User: The target is an LptE family protein from Bacteroidota; the sequence may be one domain of it.
Target sequence: MRCLIQQSLWVLLAACVAASWGCGVYTPYGAQTAGAKTFSVDYFTPIAPLAGPEVGQKFTEALKDLIQRQSTLRWVTEGGDIQYSGRIVGYEVSTSAVSGGQEVASQNRLTMQVQVQYGHMMEPDLAFERTFSRFADFPATSDLFDVEQELVDEINEQLTQEVFNASLGNW
Starting binder, a 67-residue minibinder: SEEELEKIAEELIEEIIETGELNNIHKWILYKLVKLSPKIGLKVYKTVSENSEELKEKALKVVKKAQ

In silico complex, binder last:
């Protein structure tokens, strides 16, 4: 009787190993590549009036870096199986919280909006064009000159994760 | 574009003159204007400076930081 139970455990273990072979149809990084092996990221042109070229460059590099870390795709300069392109369409600062009766801001908000064009050469129906918007709040007493790039890095982390989820995530 | 920056500069000038104040958002917009288009940014500085000596000092600090 105990030998039969132990043999059943080995059979169950073998089935789990075989099922692990079947799990090889999905990517180990949680990316859904649908047969693509390469990707390219075109420069995201900043058309928002107050966004400088560094904002576009930082977003472009952040997206490339995330896809390299989170997928099996190889980066190519252009003509990837998966292609990202787009524009920085929003870049503005606003008041996010006010304290006191005299409308003195206590928090400010930097907001970035990115229009992303996603294409898949093997699955044209997966293509989309969407605008993503994220923000970071900061104390109104902080000089934005000093913290702007840290806020951009924080926003880019959020934006690139959303773009990844929309394009290569579980659909 | 240069046209959009000109529009932003005009709106910034109007708001500064109406309020008589240069807040942190105004300073950042001026900073970005000088960085992106020195011609437009310095035009804003000149206009603000002609309307208030107090604001001239604050605006000058921003322009120097952008350069």
């Amino acid at each position: 009787m105990r030998c039969l139970i132990q043999q059943s455990l080995w059979v169950l273990l073998a089935a789990c190993v075989a099922a692990s072979w079947g799990c090889g149809v999905y990517t180990p990084y949680g990316a859904q590549t649908a047969g693509a092996k390469t990707f390219s990221v075109d420069y995201f042109t900043p058309i928002a009036p107050l966004a400088g070229p560094e904002v576009g460059q930082k977003f472009t590099e952040a997206l490339k870096d995330l896809i390299q870390r989170q997928s099996t795709l190889r980066w190519v300069t252009e003509g990837g199986d998966i292609q990202y392109s787009g524009r920085i369409v929003g870049y503005e600062v606003s008041t996010s919280a006010v304290s006191g009766g005299q409308e003195v801001a206590s928090q400010n908000r930097l907001t970035m909006q990115v229009q992303v064009q996603y294409g898949h050469m093997m699955e044209p129906d997966l293509a989309f064009e969407r605008t993503f918007s994220r923000f970071a709040d900061f104390p109104a007493t902080s000089d934005l000159f000093d913290v702007e790039q840290e806020l951009v890095d924080e926003i880019n982390e959020q934006l690139t994760q959303e773009v990844f989820n929309a394009s290569l995530g579980n659909w | 574009s240069e046209e959009e920056l000109e529009k932003i500069a005009e709106e910034l000038i109007e708001e500064i003159i109406e309020t008589g104040e240069l807040n942190n958002i105004h300073k950042w917009i001026l900073y970005k204007l000088v960085k992106l288009s020195p011609k437009i940014g310095l035009k804003v500085y000149k206009t603000v400076s002609e309307n208030s000596e107090e604001l001239k000092e604050k605006a000058l600090k921003v322009v120097k930081k952008a350069q």
Every structure and every effect on binding discussed here comes from computer prediction, not from a laboratory measurement. The first candidate is K35R, on the binder's helix 2. K35 has no steady contact with the target. What does the edit do?

Advisor: K35R is predicted to be neutral, so the starting design stays the current lead. R35 finds no steady target contact either. The likely reason is that one positive side chain replaces another at a spot that doesn't touch the target.

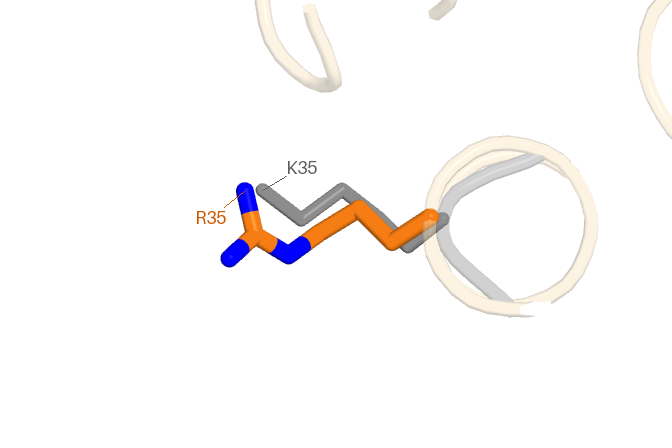
K35R, with the old side chain in gray and the new one in orange; no target residue is close enough to be drawn. Throughout, dashed lines are the polar contacts of just the one model drawn; the description keeps to bonds found in a majority of the models.

User: The next candidate pairs L5M on helix 1 with W28K on helix 2. L5 packs against the target's P49. W28 covers L50, Y91, V93 and L144, and both packs against and hydrogen-bonds to E148. How does the pair fare?

Advisor: It is predicted to be strongly deleterious, and the lead is unchanged. The model offers no pose it trusts, so there are no new contacts to read. Swapping a broad aromatic for a charged, flexible lysine probably costs much of the greasy contact, but the pair can't show how much L5M contributes.

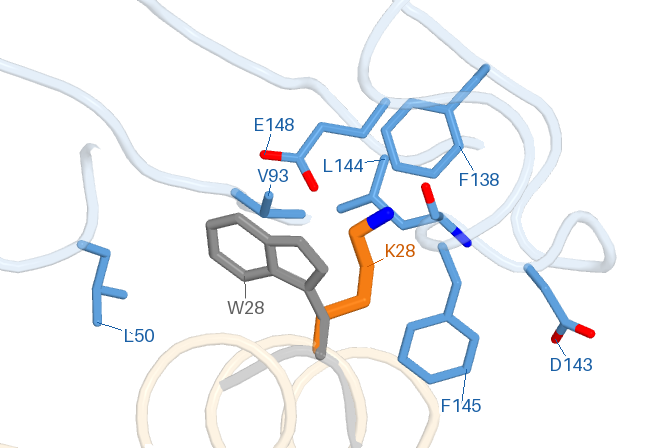
W28K laid onto the earlier design's pose, near the target's L50, V93, F138, D143, L144, F145 and E148.

User: Now W28M together with K32M, both on helix 2. W28 has the contacts just described. K32 lies along L50, hydrogen-bonds to that residue's backbone, and forms salt bridges with E54 and E148.

Advisor: This double edit is predicted to be neutral, so it isn't carried forward. The binder shifts on the target. M28 now packs on L50, E92 and V93, and M32 on P49 and L50, while N24 gains hydrogen bonds to N108 and to the backbone of L144. In exchange, L5 and I8 lose their packing on the P49–L50 loop. The gains and losses may roughly cancel.

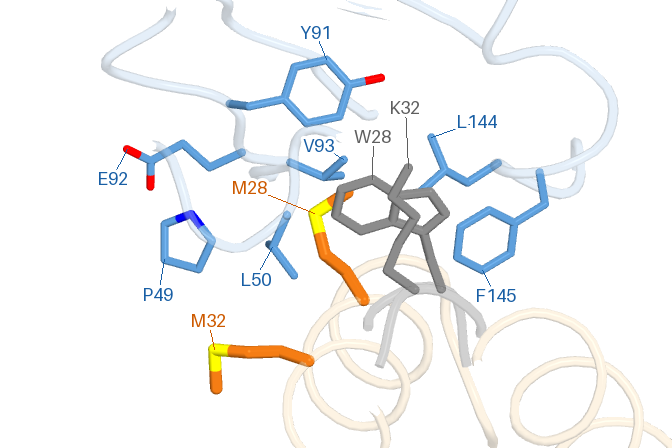
W28M and K32M, with the target's P49, L50, Y91, E92, V93, L144 and F145.

User: Take L5V alone. L5 packs on P49 in the current lead, and valine is a little smaller.

Advisor: L5V outperforms the lead in silico by a plain margin and becomes the current lead. V5 itself only grazes P49, but its neighbors rearrange: E4 now packs on P49, W28 adds F145, and L36 moves from L50 to P49. Two polar contacts disappear, N24's hydrogen bond to the backbone of A140 and K65's salt bridge with D146. Perhaps the smaller side chain lets the residues around it sit better.

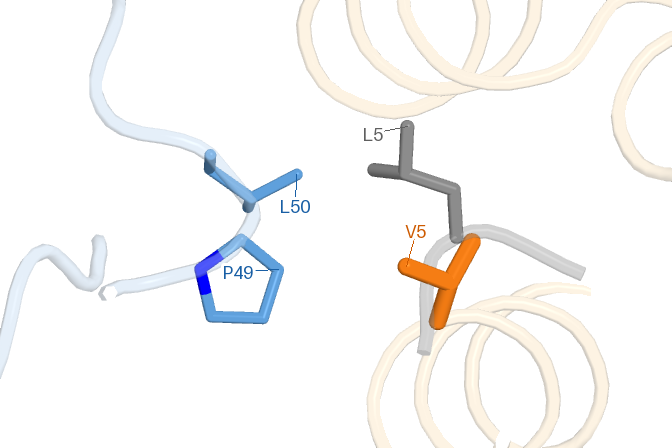
L5V beside the target's P49 and L50.

User: From that lead, K27I on helix 2. K27 makes only slight contact with F145.

Advisor: The edit is predicted to be neutral, and the lead stands. I27 does pack on F145, as expected when an oily side chain replaces a charged one near an aromatic ring. The contacts don't explain why this brings no predicted gain.

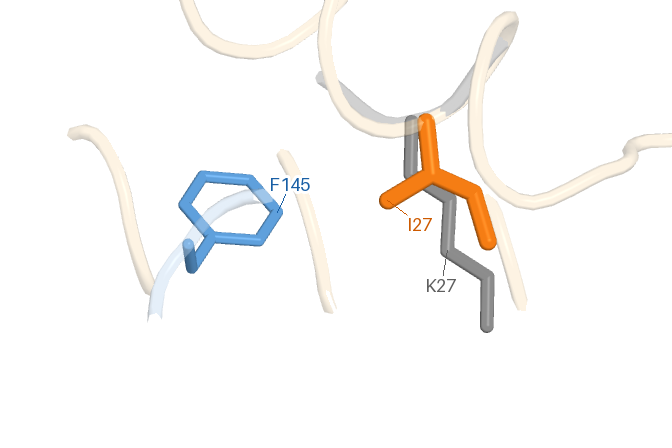
K27I beside the target's F145.

User: Next, N24Y and W28F together. N24 lightly touches A140, S142 and D143. W28 packs on L50, Y91, V93, L144, F145 and E148, and keeps its hydrogen bond to E148.

Advisor: Together they are predicted to be strongly deleterious, so neither is kept. Again no reliable pose emerges. Phenylalanine is aromatic but smaller than tryptophan and can't form a side-chain hydrogen bond, which may matter here. Tyrosine's added bulk at 24 could equally be involved, and the pair doesn't separate them.

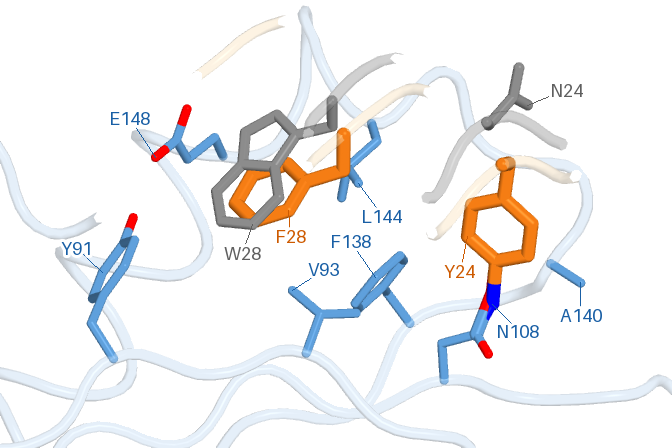
N24Y and W28F, near the target's Y91, V93, N108, F138, A140, L144 and E148.

User: What about E4I, near the start of helix 1? E4 packs on P49 in the current lead.

Advisor: E4I is predicted to be neutral, and the lead is unchanged. I4 still packs on P49, but I8 loses its contact with L50. A more hydrophobic residue at 4 may suit the proline, with that benefit offset next door.

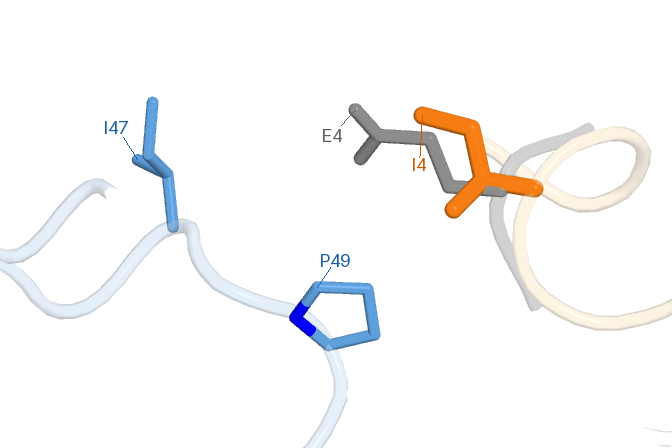
E4I beside the target's I47 and P49.

User: The next candidate is V5L with S37N. It puts leucine back at 5, where V5 grazes P49. S37 sits in a loop and has no steady target contact.

Advisor: The pair is predicted to be deleterious, by a plain margin, and is dropped. L5 packs on P49 again, yet E4 loses that proline, W28 loses F145, and L36 returns from P49 to L50. N24's hydrogen bond to the backbone of A140 comes back and I25 packs on S94, without making up the difference. The larger leucine may displace its neighbors, though S37N isn't tested separately.

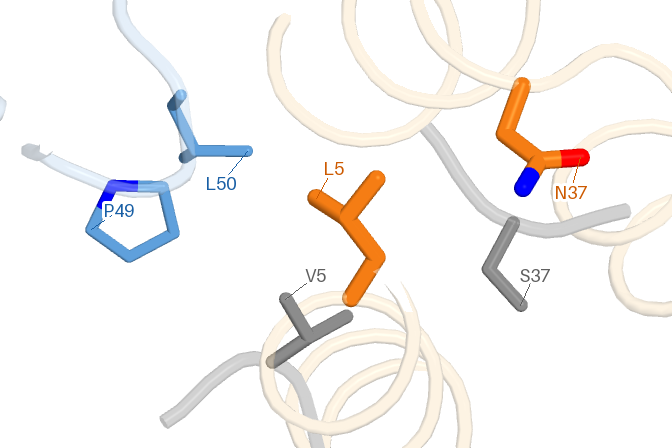
V5L and S37N, with the target's P49 and L50.

User: Now W28Y by itself. W28 still spans L50, Y91, V93, L144, F145 and E148, with its hydrogen bond to E148. Tyrosine keeps an aromatic ring and a polar group.

Advisor: Even so, W28Y is predicted to be strongly deleterious, and W28 stays. The model gives no dependable placement. With no partner edit to share the blame, the loss belongs to this position; tyrosine's smaller ring probably can't cover the same surface.

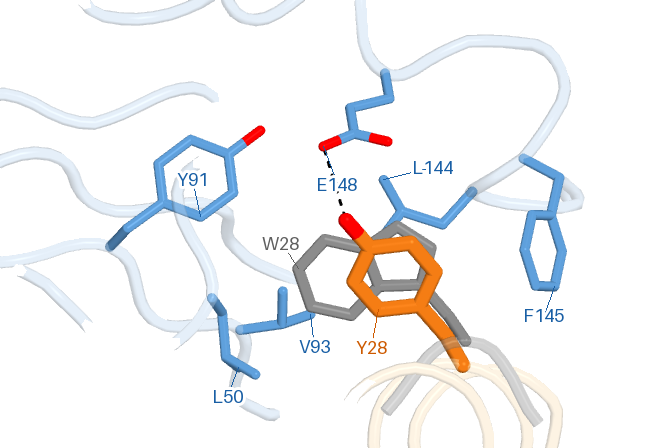
W28Y, near the target's L50, Y91, V93, L144, F145 and E148.

User: Back to position 4 with E4A. E4 packs on P49, and alanine is far smaller and uncharged.

Advisor: E4A is predicted to be beneficial, by a plain margin, and becomes the current lead. A4 merely brushes P49, while V5 now packs on it and I29 and L33 both reach L50. K32's hydrogen bond to the backbone of L50 and L36's contact with P49 are lost. A small residue here may leave room for the hydrophobic side chains to close in.

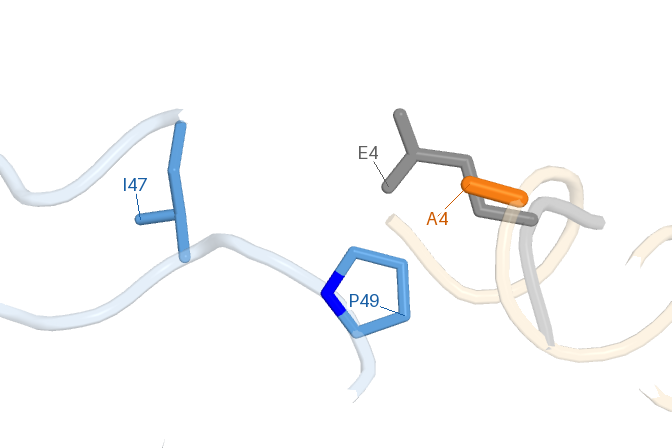
E4A beside the target's I47 and P49.

User: Next, I8V on helix 1 with H26A on helix 2. I8 packs on P49 and L50; H26 has no steady target contact.

Advisor: The pair outperforms the lead in silico, again plainly, and both edits are carried forward. V8 keeps both of I8's contacts, and A4 now packs on P49 more firmly. A slightly slimmer side chain at 8 may allow that closer fit, but the pair can't say how much H26A adds.

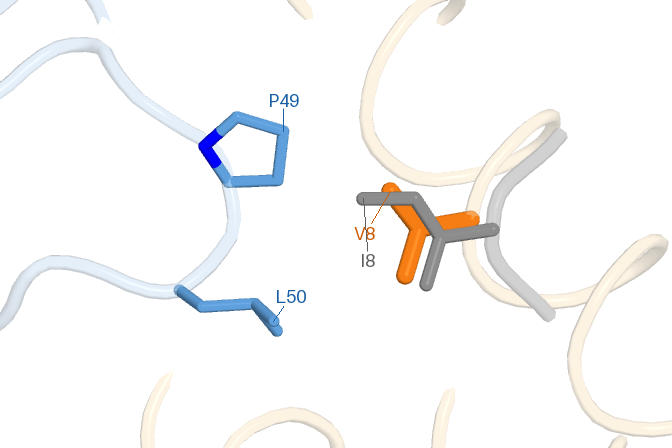
I8V beside the target's P49 and L50.

User: W28M appeared earlier with K32M. How does it do alone in the current lead, where W28 touches L50, Y91, V93, L144, F145 and E148?

Advisor: Alone, it is predicted to be strongly deleterious, so the lead keeps its tryptophan. M28 packs on V93, F138 and L144, giving up L50, Y91, F145 and E148, and V8 also loses L50. N24 and K32 gain hydrogen bonds to the backbones of A140 and L50, and I25 packs on S94, but these don't compensate. A slim, flexible methionine likely covers too little of this surface.

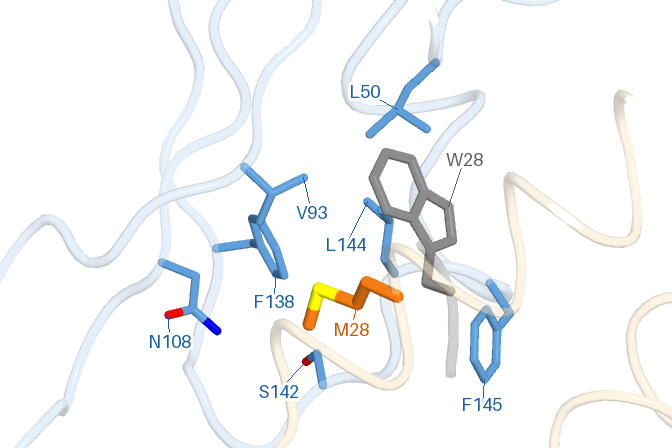
W28M, with the target's L50, V93, N108, F138, S142, L144 and F145.

User: Then W28E with Y31I, both on helix 2. W28's contacts are as before, and Y31 packs on F145.

Advisor: That combination is predicted to be strongly deleterious and is not kept. No credible pose results. Glutamate would put a negative charge near the target's own E148 in place of a large hydrophobic surface, a plausible source of trouble. The share due to Y31I is unknown.

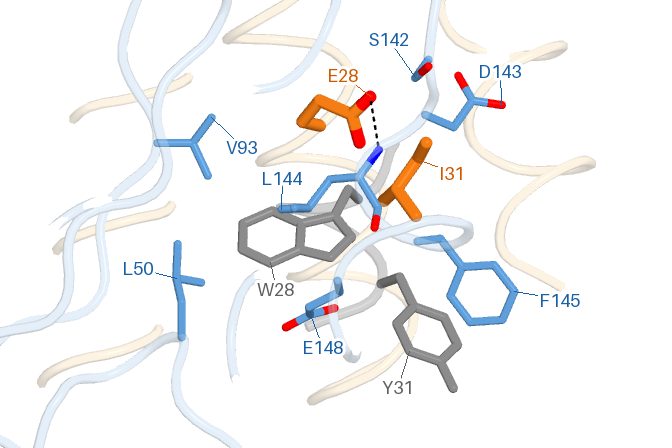
W28E and Y31I, near the target's L50, V93, S142, D143, L144, F145 and E148.

User: L33F, also on helix 2, enlarges a residue that packs on L50.

Advisor: L33F underperforms in silico, plainly though not drastically, and the lead stays put. F33 still packs on L50, but V8 and K32 lose their contacts with that residue and A4 loses P49. The bulkier ring probably crowds out its neighbors.

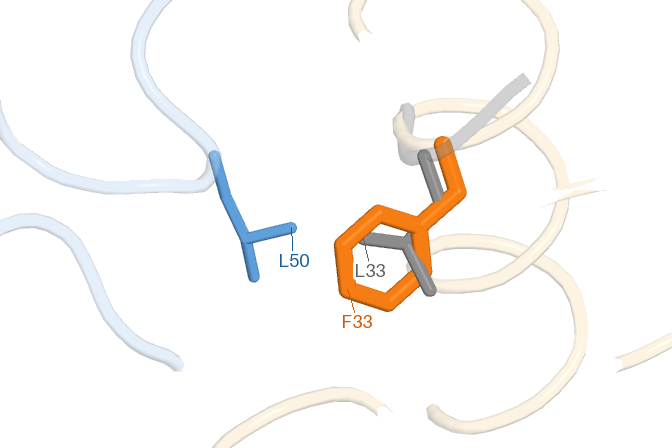
L33F beside the target's L50.

User: Now N24A with L36I. N24 only grazes F145, while L36 packs on L50, A51 and G52.

Advisor: The two together are predicted to be strongly deleterious, so the lead is unchanged. A24 has no steady target contact, and I36 holds L50 and G52 but not A51. The different shape of isoleucine may fit the loop less well, yet such small contact changes don't fully explain so large a drop, and the edits can't be told apart.

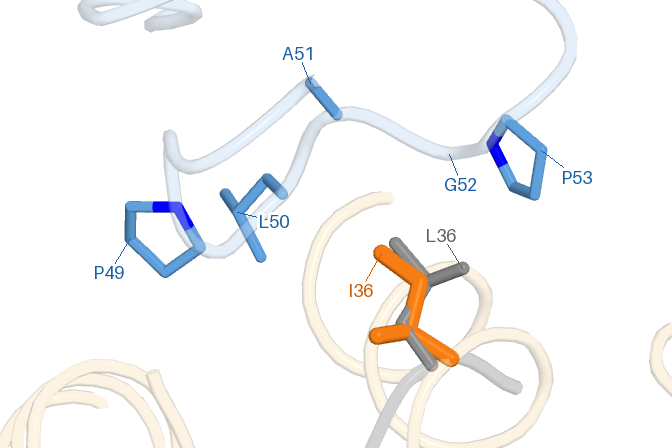
L36I, with the target's P49, L50, A51, G52 and P53.

User: And A4Y, which puts a large aromatic where A4 packs on P49?

Advisor: A4Y is predicted to be strongly deleterious and is rejected. Y4 still packs on P49, so contact with the proline isn't what is missing. Its bulk may be more than this spot can hold.

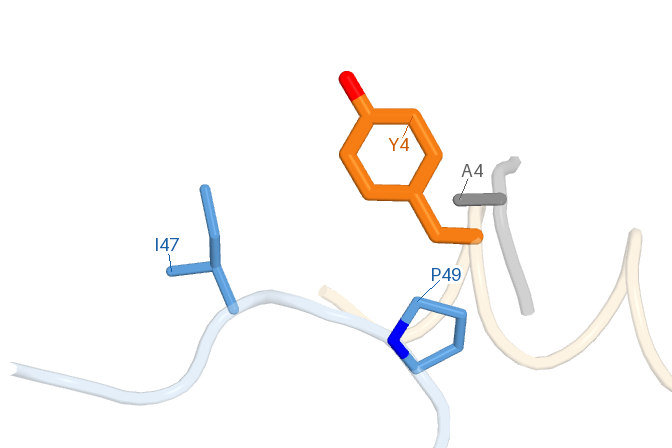
A4Y beside the target's I47 and P49.

User: Which design comes out best, and what does this target want from a binder?

Advisor: The best is the lead carrying E4A, L5V, I8V and H26A, predicted to be far better than the start.
Final binder sequence: SEEAVEKVAEELIEEIIETGELNNIAKWILYKLVKLSPKIGLKVYKTVSENSEELKEKALKVVKKAQ

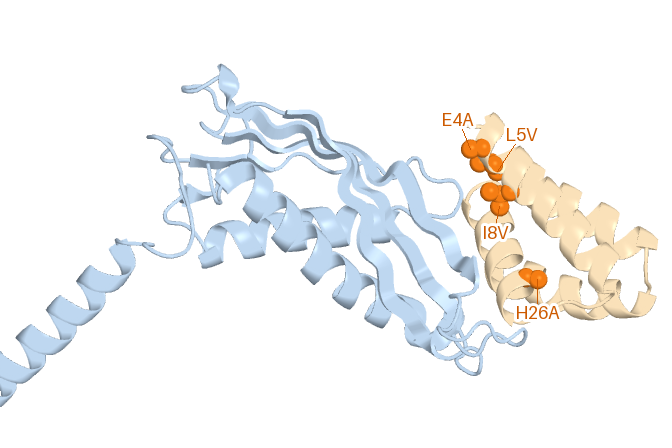
The whole final complex, target in pale blue and binder in pale orange, with the side chains changed from the start (E4A, L5V, I8V and H26A) as orange spheres.

The predictions favor a large aromatic anchor on helix 2 and small, snug side chains on helix 1. W28 is the anchor, spanning L50, Y91, V93, L144, F145 and E148. Tyrosine and methionine each fail there alone, and phenylalanine, lysine and glutamate fail in pairs. The one tolerated change, W28M with K32M in the starting design, came with a shifted pose.

Against P49 and L50, the predictions favor small residues: alanine at 4, where isoleucine only matched glutamate and tyrosine did badly, and valine at 5. Valine at 8 also looks suitable, though it was tested only alongside H26A. Leucine at 33 suits L50 better than phenylalanine does. Keeping L36 on the L50–G52 loop seems prudent, but its only test included N24A.

Y31 packs on F145, and K32 pairs its positive charge with E148; neither was tested alone, so keeping them is a cautious choice. K35R and K27I changed little, so those positions look less sensitive to these swaps. Above all, avoid shrinking or charging position 28 and adding bulk at 4 or 33. An added contact is not reliably a gain: what the predictions reward is how well the neighboring side chains fit together.